Side-chain swaps in a nanobody against a four helix bundle protein

The target was a four helix bundle protein from Flavobacteriales.

Target sequence: MASIKQLKKDINNTIGSFIEDIYIWEITHPRAEIKKSNILIDESLLLFDQLIKEINLFKIKKEKVHFKSIKQQLNDGINKMKKKLEKL

Starting nanobody, numbered sequentially along the chain: EVQLLESGGGLVQPGGSLRLSCAASGFYFSLILMSWVRQAPGKGPEWVSAISGKKGITDYADSVKGRFTISRDNSKNTLYLQMNSLRAEDTAVYYCAKLSGYRRDSIEYRGQGTLVTVSS

All structures and outcomes here were predicted by a model rather than measured, so real binding may differ.

The first step was S52Q, in the nanobody's CDR2 loop, where Ser52 made a hydrogen bond to the target's Glu20. The variant ranked worse than the start, which remained the working design. Glutamine rested against Glu20 without bonding to it, probably because its polar end sat too far out to replace the serine hydroxyl.

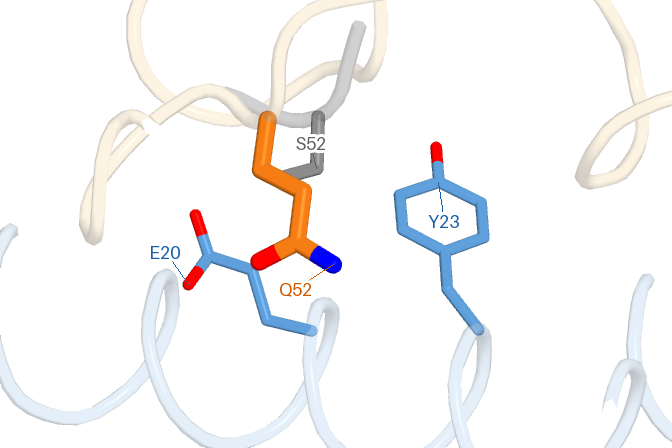
S52Q near the target's Glu20 and Tyr23, with the old side chain in gray, the new one in orange and target residues in blue. These views use one predicted model apiece and draw its polar contacts as dashes; the discussion ignores those that don't recur across predictions.

In CDR1, Y28M replaced a tyrosine that lay against the target's Phe48 and Asp49 and hydrogen-bonded to the latter. Predicted affinity fell. Methionine touched Leu45 and Phe48 on the target but gave up Asp49, suggesting that a purely hydrophobic side chain served only part of this mixed patch.

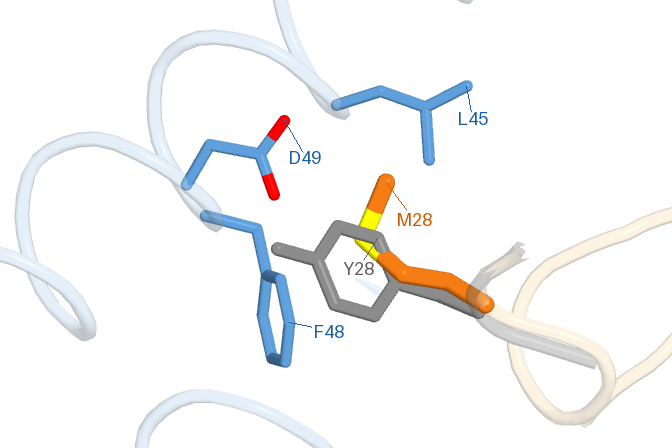
Y28M beside the target's Leu45, Phe48 and Asp49.

Y102Q changed a CDR3 tyrosine that leaned on the target's Glu26 and Ile27, with a backbone hydrogen bond to Glu26. The ranking hardly moved, and tyrosine stayed. Glutamine kept all of these contacts, so the aromatic ring appeared dispensable.

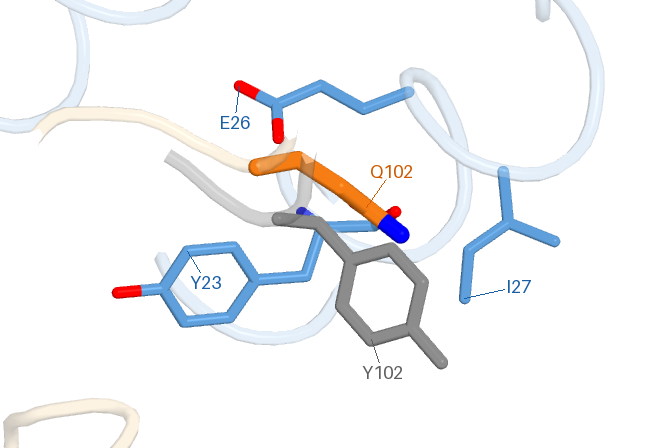
Y102Q with the target's Tyr23, Glu26 and Ile27.

Next, L31G removed a CDR1 side chain that sat among the target's Asn12, Leu45 and Phe48. This variant was expected to be a much weaker binder. The model could not place it reliably on the target, so no new contacts could be read. Losing a hydrophobic anchor is a likely cause, and glycine may also have loosened the loop.

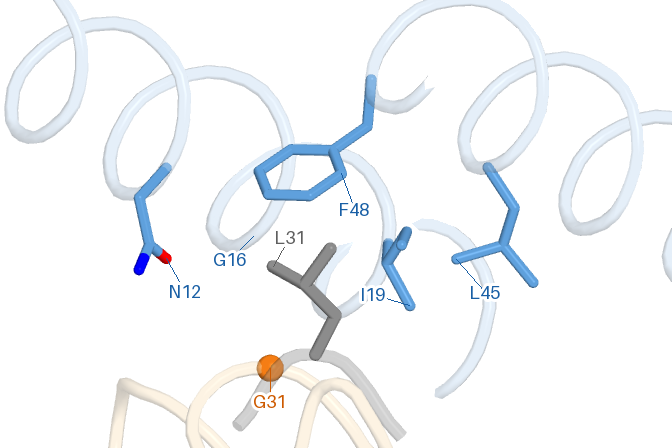
L31G among the target's Asn12, Gly16, Ile19, Leu45 and Phe48.

S52R put a long, positively charged side chain in place of the serine that bonded to the target's Glu20. The swap was computed to be unfavorable. Arginine did form a salt bridge with Glu20, but the binder's Gly53 and Lys54 lost their backbone hydrogen bonds to that residue, and Lys54 no longer lay against it. The charge pair apparently could not make up for disturbing the loop's close fit around the carboxylate.

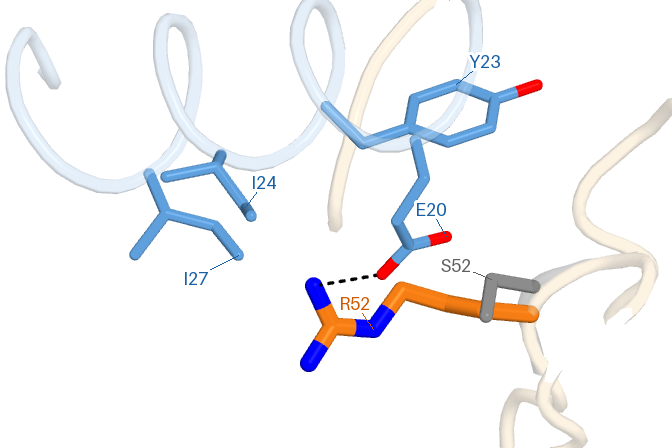
S52R near the target's Glu20, Tyr23, Ile24 and Ile27.

Back in CDR1, L33N altered a leucine that touched the target's Tyr23 and held it through a backbone hydrogen bond. The result was predicted to bind worse. Asparagine still met Tyr23, but the bond was gone. Its polar amide may have shifted the local main chain, which is one way a side-chain swap can cost a backbone interaction.

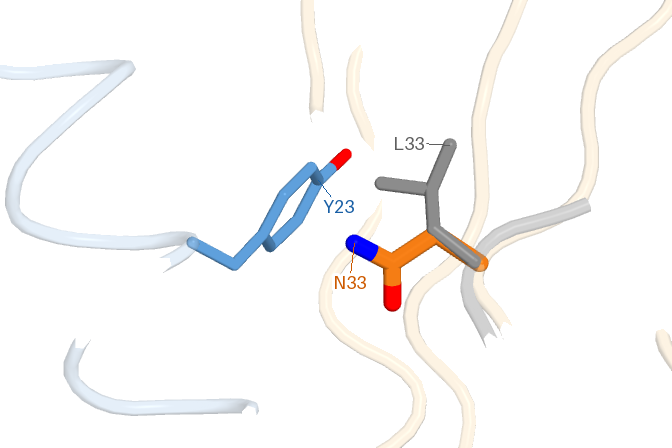
L33N next to the target's Tyr23.

S52T added a methyl group to the CDR2 serine that bonded to the target's Glu20. Predicted affinity rose, and the swap entered the working design. Unlike glutamine and arginine, threonine preserved the hydrogen bond. That unchanged contact does not explain the gain, though a branched side chain may have held the hydroxyl more steadily.

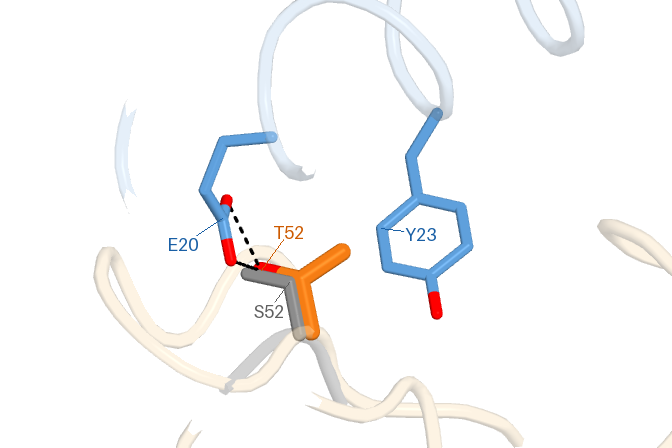
S52T with the target's Glu20 and Tyr23.

Nearby, K54Q replaced a lysine that hydrogen-bonded to the target's Asn12, lay along Asn13, Gly16 and Glu20, and made a backbone bond to Glu20. It ranked about level with the working design and was not kept. Glutamine retained everything except the contact with Asn13, so the positive charge seemed to contribute little.

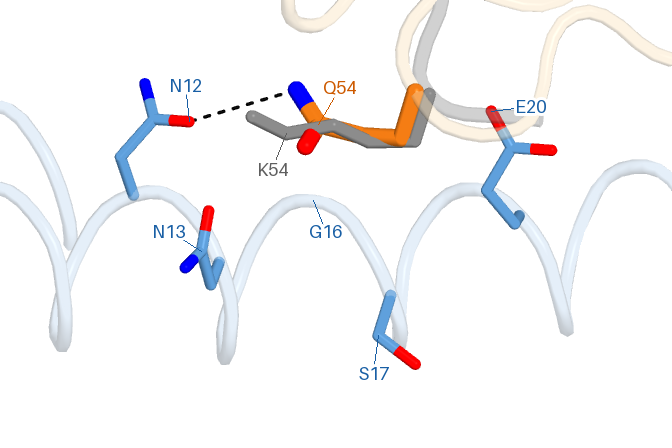
K54Q alongside the target's Asn12, Asn13, Gly16, Ser17 and Glu20.

L31F introduced an aromatic ring where the CDR1 leucine met the target's Asn12, Leu45 and Phe48. The variant ranked far better and became the working design. Phenylalanine kept those partners and also reached the target's Ile15, Gly16 and Ile19. Around it, the binder's Tyr28 shifted its packing from Asp49 to Leu45, while its Ile32 lost touch with Leu45. Taken with the glycine result, this suggested a largely hydrophobic groove between helices that leucine had only partly filled.

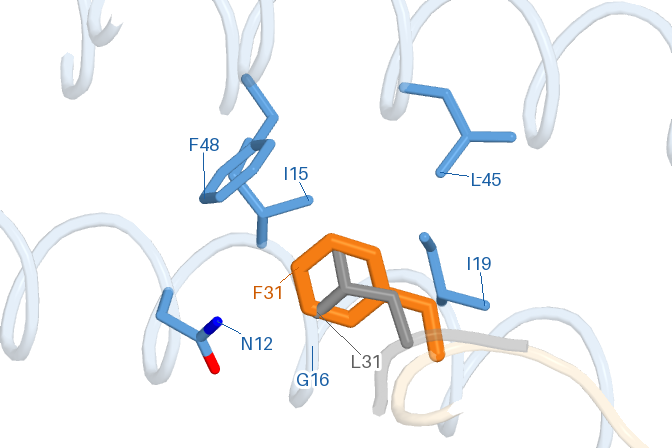
L31F among the target's Asn12, Ile15, Gly16, Ile19, Leu45 and Phe48.

L33A shortened the CDR1 leucine that rested on the target's Tyr23 and bonded to it through the backbone. This swap was computed to be favorable and was carried forward. Alanine kept both interactions, the binder's Phe31 gained its own backbone bond to Tyr23, and Tyr28 and Ile32 again pressed on the target's Asp49 and Leu45, respectively. In exchange, the binder's Thr52 and Tyr102 eased away from Glu20 and Glu26 on the target, and its Ser100 lost a backbone bond to Asn38. A small nonpolar residue probably let CDR1 settle around Tyr23 in a way that bulkier leucine and polar asparagine did not.

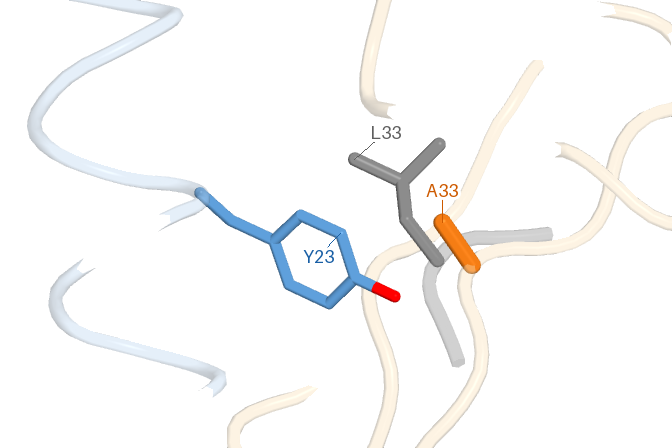
L33A beside the target's Tyr23.

In CDR2, K55S exchanged a lysine that touched the target's Glu20 and made a backbone hydrogen bond to it. Predicted affinity was essentially unchanged, so lysine remained. Serine held both contacts and added a side-chain bond to Glu20, which perhaps meant little to a carboxylate already well supplied with partners.

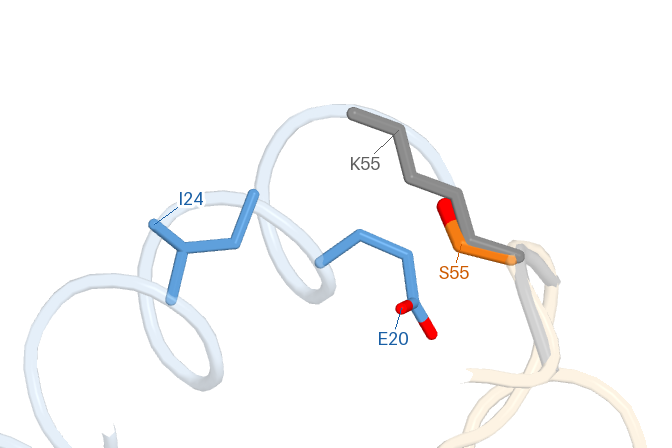
K55S near the target's Glu20 and Ile24.

The next step, S100K, changed a CDR3 serine whose side chain bonded to the target's Asn38. The variant was predicted to bind about as well as before and was set aside. Lysine only grazed Asn38 and Ile41 on the target, which implied that the bond had been worth little.

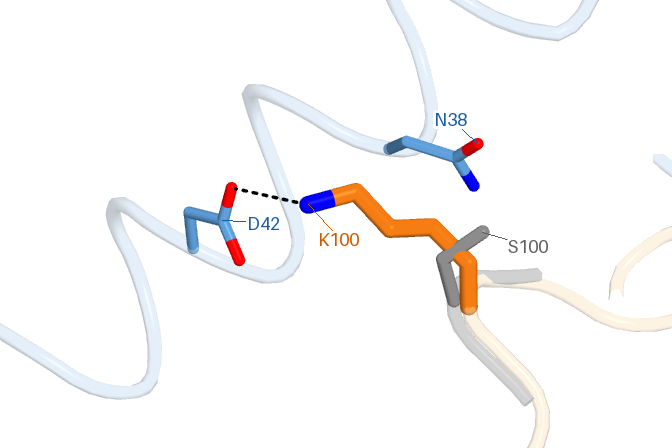
S100K with the target's Asn38 and Asp42.

S100A removed the hydroxyl that linked the same serine to the target's Asn38. Again the ranking held steady, and serine stayed. Alanine made only glancing contact with the target's Asn38 and Ile41, and the binder's Arg103 stopped leaning on the target's Glu26. With long and short replacements faring alike, this position looked tolerant.

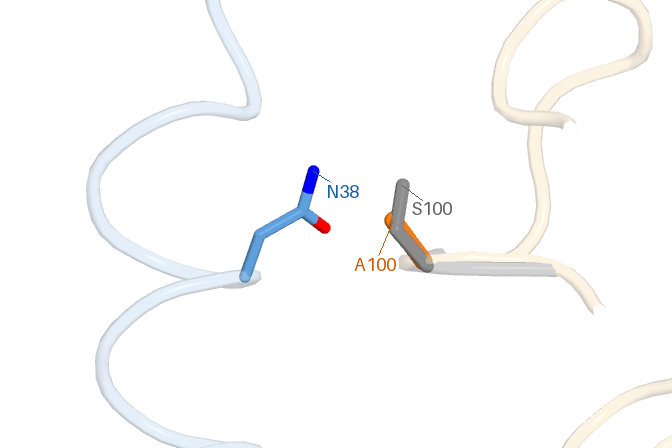
S100A next to the target's Asn38.

I32M replaced a CDR1 isoleucine that lay against the target's Leu45. The swap was computed to be neutral and was not adopted. Methionine covered the same leucine, although the binder's Tyr102 lost a contact with the target's Tyr23. Either hydrophobic shape seemed adequate here.

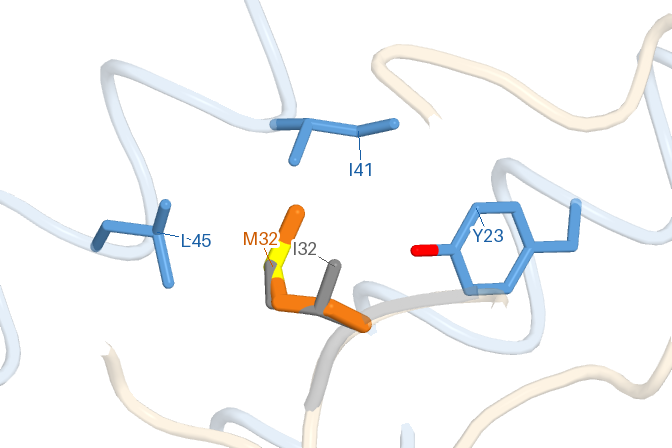
I32M near the target's Tyr23, Ile41 and Leu45.

T52V traded a hydroxyl for a methyl on the threonine that bonded to the target's Glu20 and touched Tyr23. Predicted affinity fell sharply. Valine stayed against Tyr23 but could not bond to Glu20. The binder's Gly53 also lost its backbone bond to Glu20, and Lys54 lost its packing against the target's Gly16 and Glu20. Because valine and threonine are nearly the same shape, the comparison pointed to the hydroxyl as the group that organized this loop.

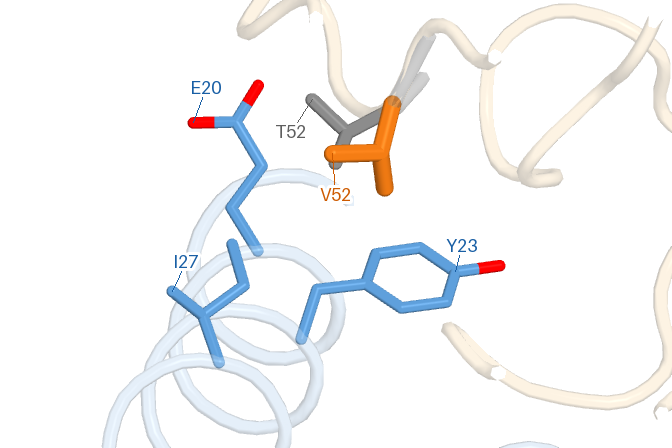
T52V with the target's Glu20, Tyr23 and Ile27.

In CDR3, G101E placed an acidic side chain on a glycine that lightly brushed the target's Tyr23, Glu26, Ile34, Asn38 and Ile41. The variant ranked far worse. Glutamate found no lasting partner, and the effects spread to CDR1: Phe31 lost the target's Ile15 and its backbone bond to Tyr23, and Ile32 lost Leu45. The binder's Thr52 gained a contact with the target's Glu20, and its Ser100 a bond to Glu26. There was probably no room for glutamate, and repulsion from Glu26 may have helped push the nanobody into a different position.

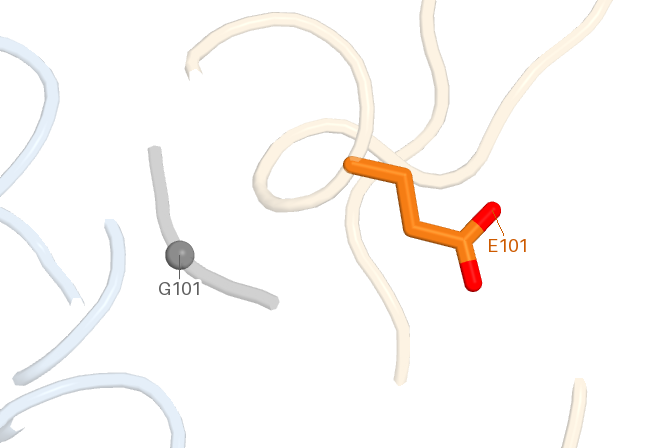
G101E, with the old binder laid onto the new pose and no target residue close enough to be drawn.

T52K put lysine where threonine bonded to the target's Glu20 and rested on Tyr23. The product was expected to be a far weaker binder. Lysine kept the Tyr23 contact but formed no salt bridge with Glu20. The binder's Gly53 lost its bond to Glu20, Lys54 its packing there, and Ile57 its contact with the target's Ile24. As with arginine, an opposite charge seemed no substitute for a short, well-placed hydroxyl.

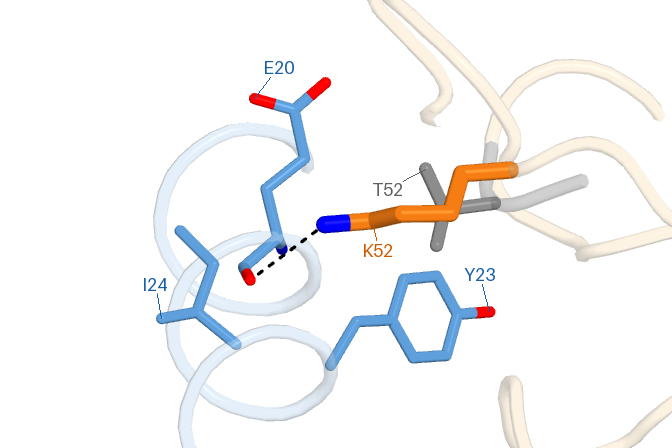
T52K beside the target's Glu20, Tyr23 and Ile24.

E108D shortened a CDR3 glutamate that had no consistent contact with the target. It made no real difference to predicted affinity, and glutamate was retained. Aspartate likewise stayed clear of the target. The bond from the binder's Ser100 to the target's Asn38 disappeared, another hint that it mattered little.

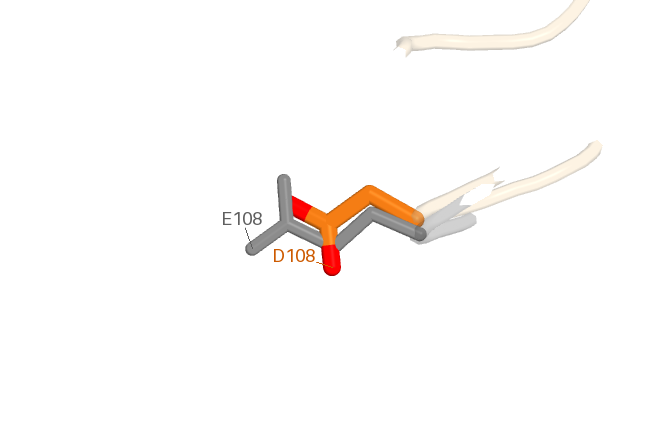
E108D, with no target residue near enough to be drawn.

I57L moved the branch point of a CDR2 side chain that sat against the target's Ile24 and Ile27. The two versions ranked about equally, and isoleucine stayed. Leucine only skimmed those residues, so snug packing there was probably a minor contribution.

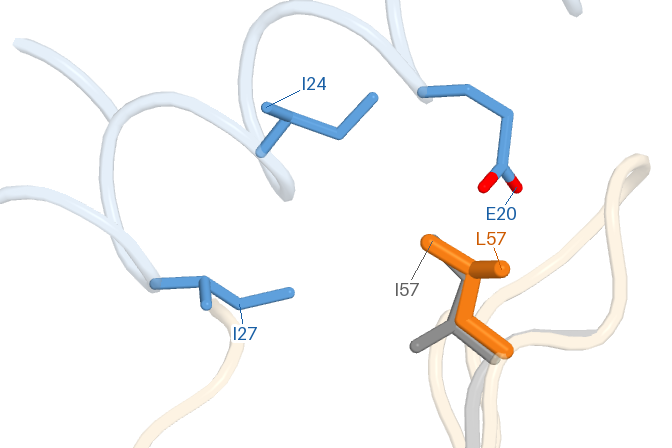
I57L near the target's Glu20, Ile24 and Ile27.

The best design overall carried L31F+L33A+S52T. It was predicted to bind far better than the start, and its interface was modelled with confidence.

Final sequence: EVQLLESGGGLVQPGGSLRLSCAASGFYFSFIAMSWVRQAPGKGPEWVSAITGKKGITDYADSVKGRFTISRDNSKNTLYLQMNSLRAEDTAVYYCAKLSGYRRDSIEYRGQGTLVTVSS

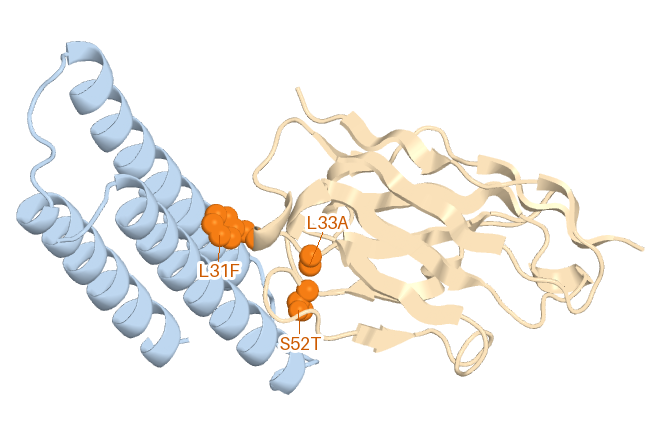
The whole final complex, with the target in pale blue, the binder in pale orange and the side chains that differ from the start as orange spheres.

Against this target, the predictions favored a binder anchored by CDR1 and CDR2. Position 31 did best with a large aromatic side chain spanning the target's Asn12, Ile15, Gly16, Ile19, Leu45 and Phe48. Position 33 favored a small nonpolar residue, with the CDR1 backbone bonding to the target's Tyr23, and position 28 preferred tyrosine, which engaged both Phe48 and Asp49. Position 52 called for a short side chain with a hydroxyl, threonine above serine, to hold the target's Glu20 together with the backbone of binder residues 53 to 55.

The predictions argued against glycine at binder position 31, asparagine at 33, methionine at 28, and long or hydroxyl-free side chains at 52, even those with a complementary charge. They also favored keeping glycine at 101 over a bulky, acidic replacement. The swaps tried at 32, 54, 55, 57, 100, 102 and 108 made little difference, leaving those as the likeliest places to vary the binder without lowering predicted affinity.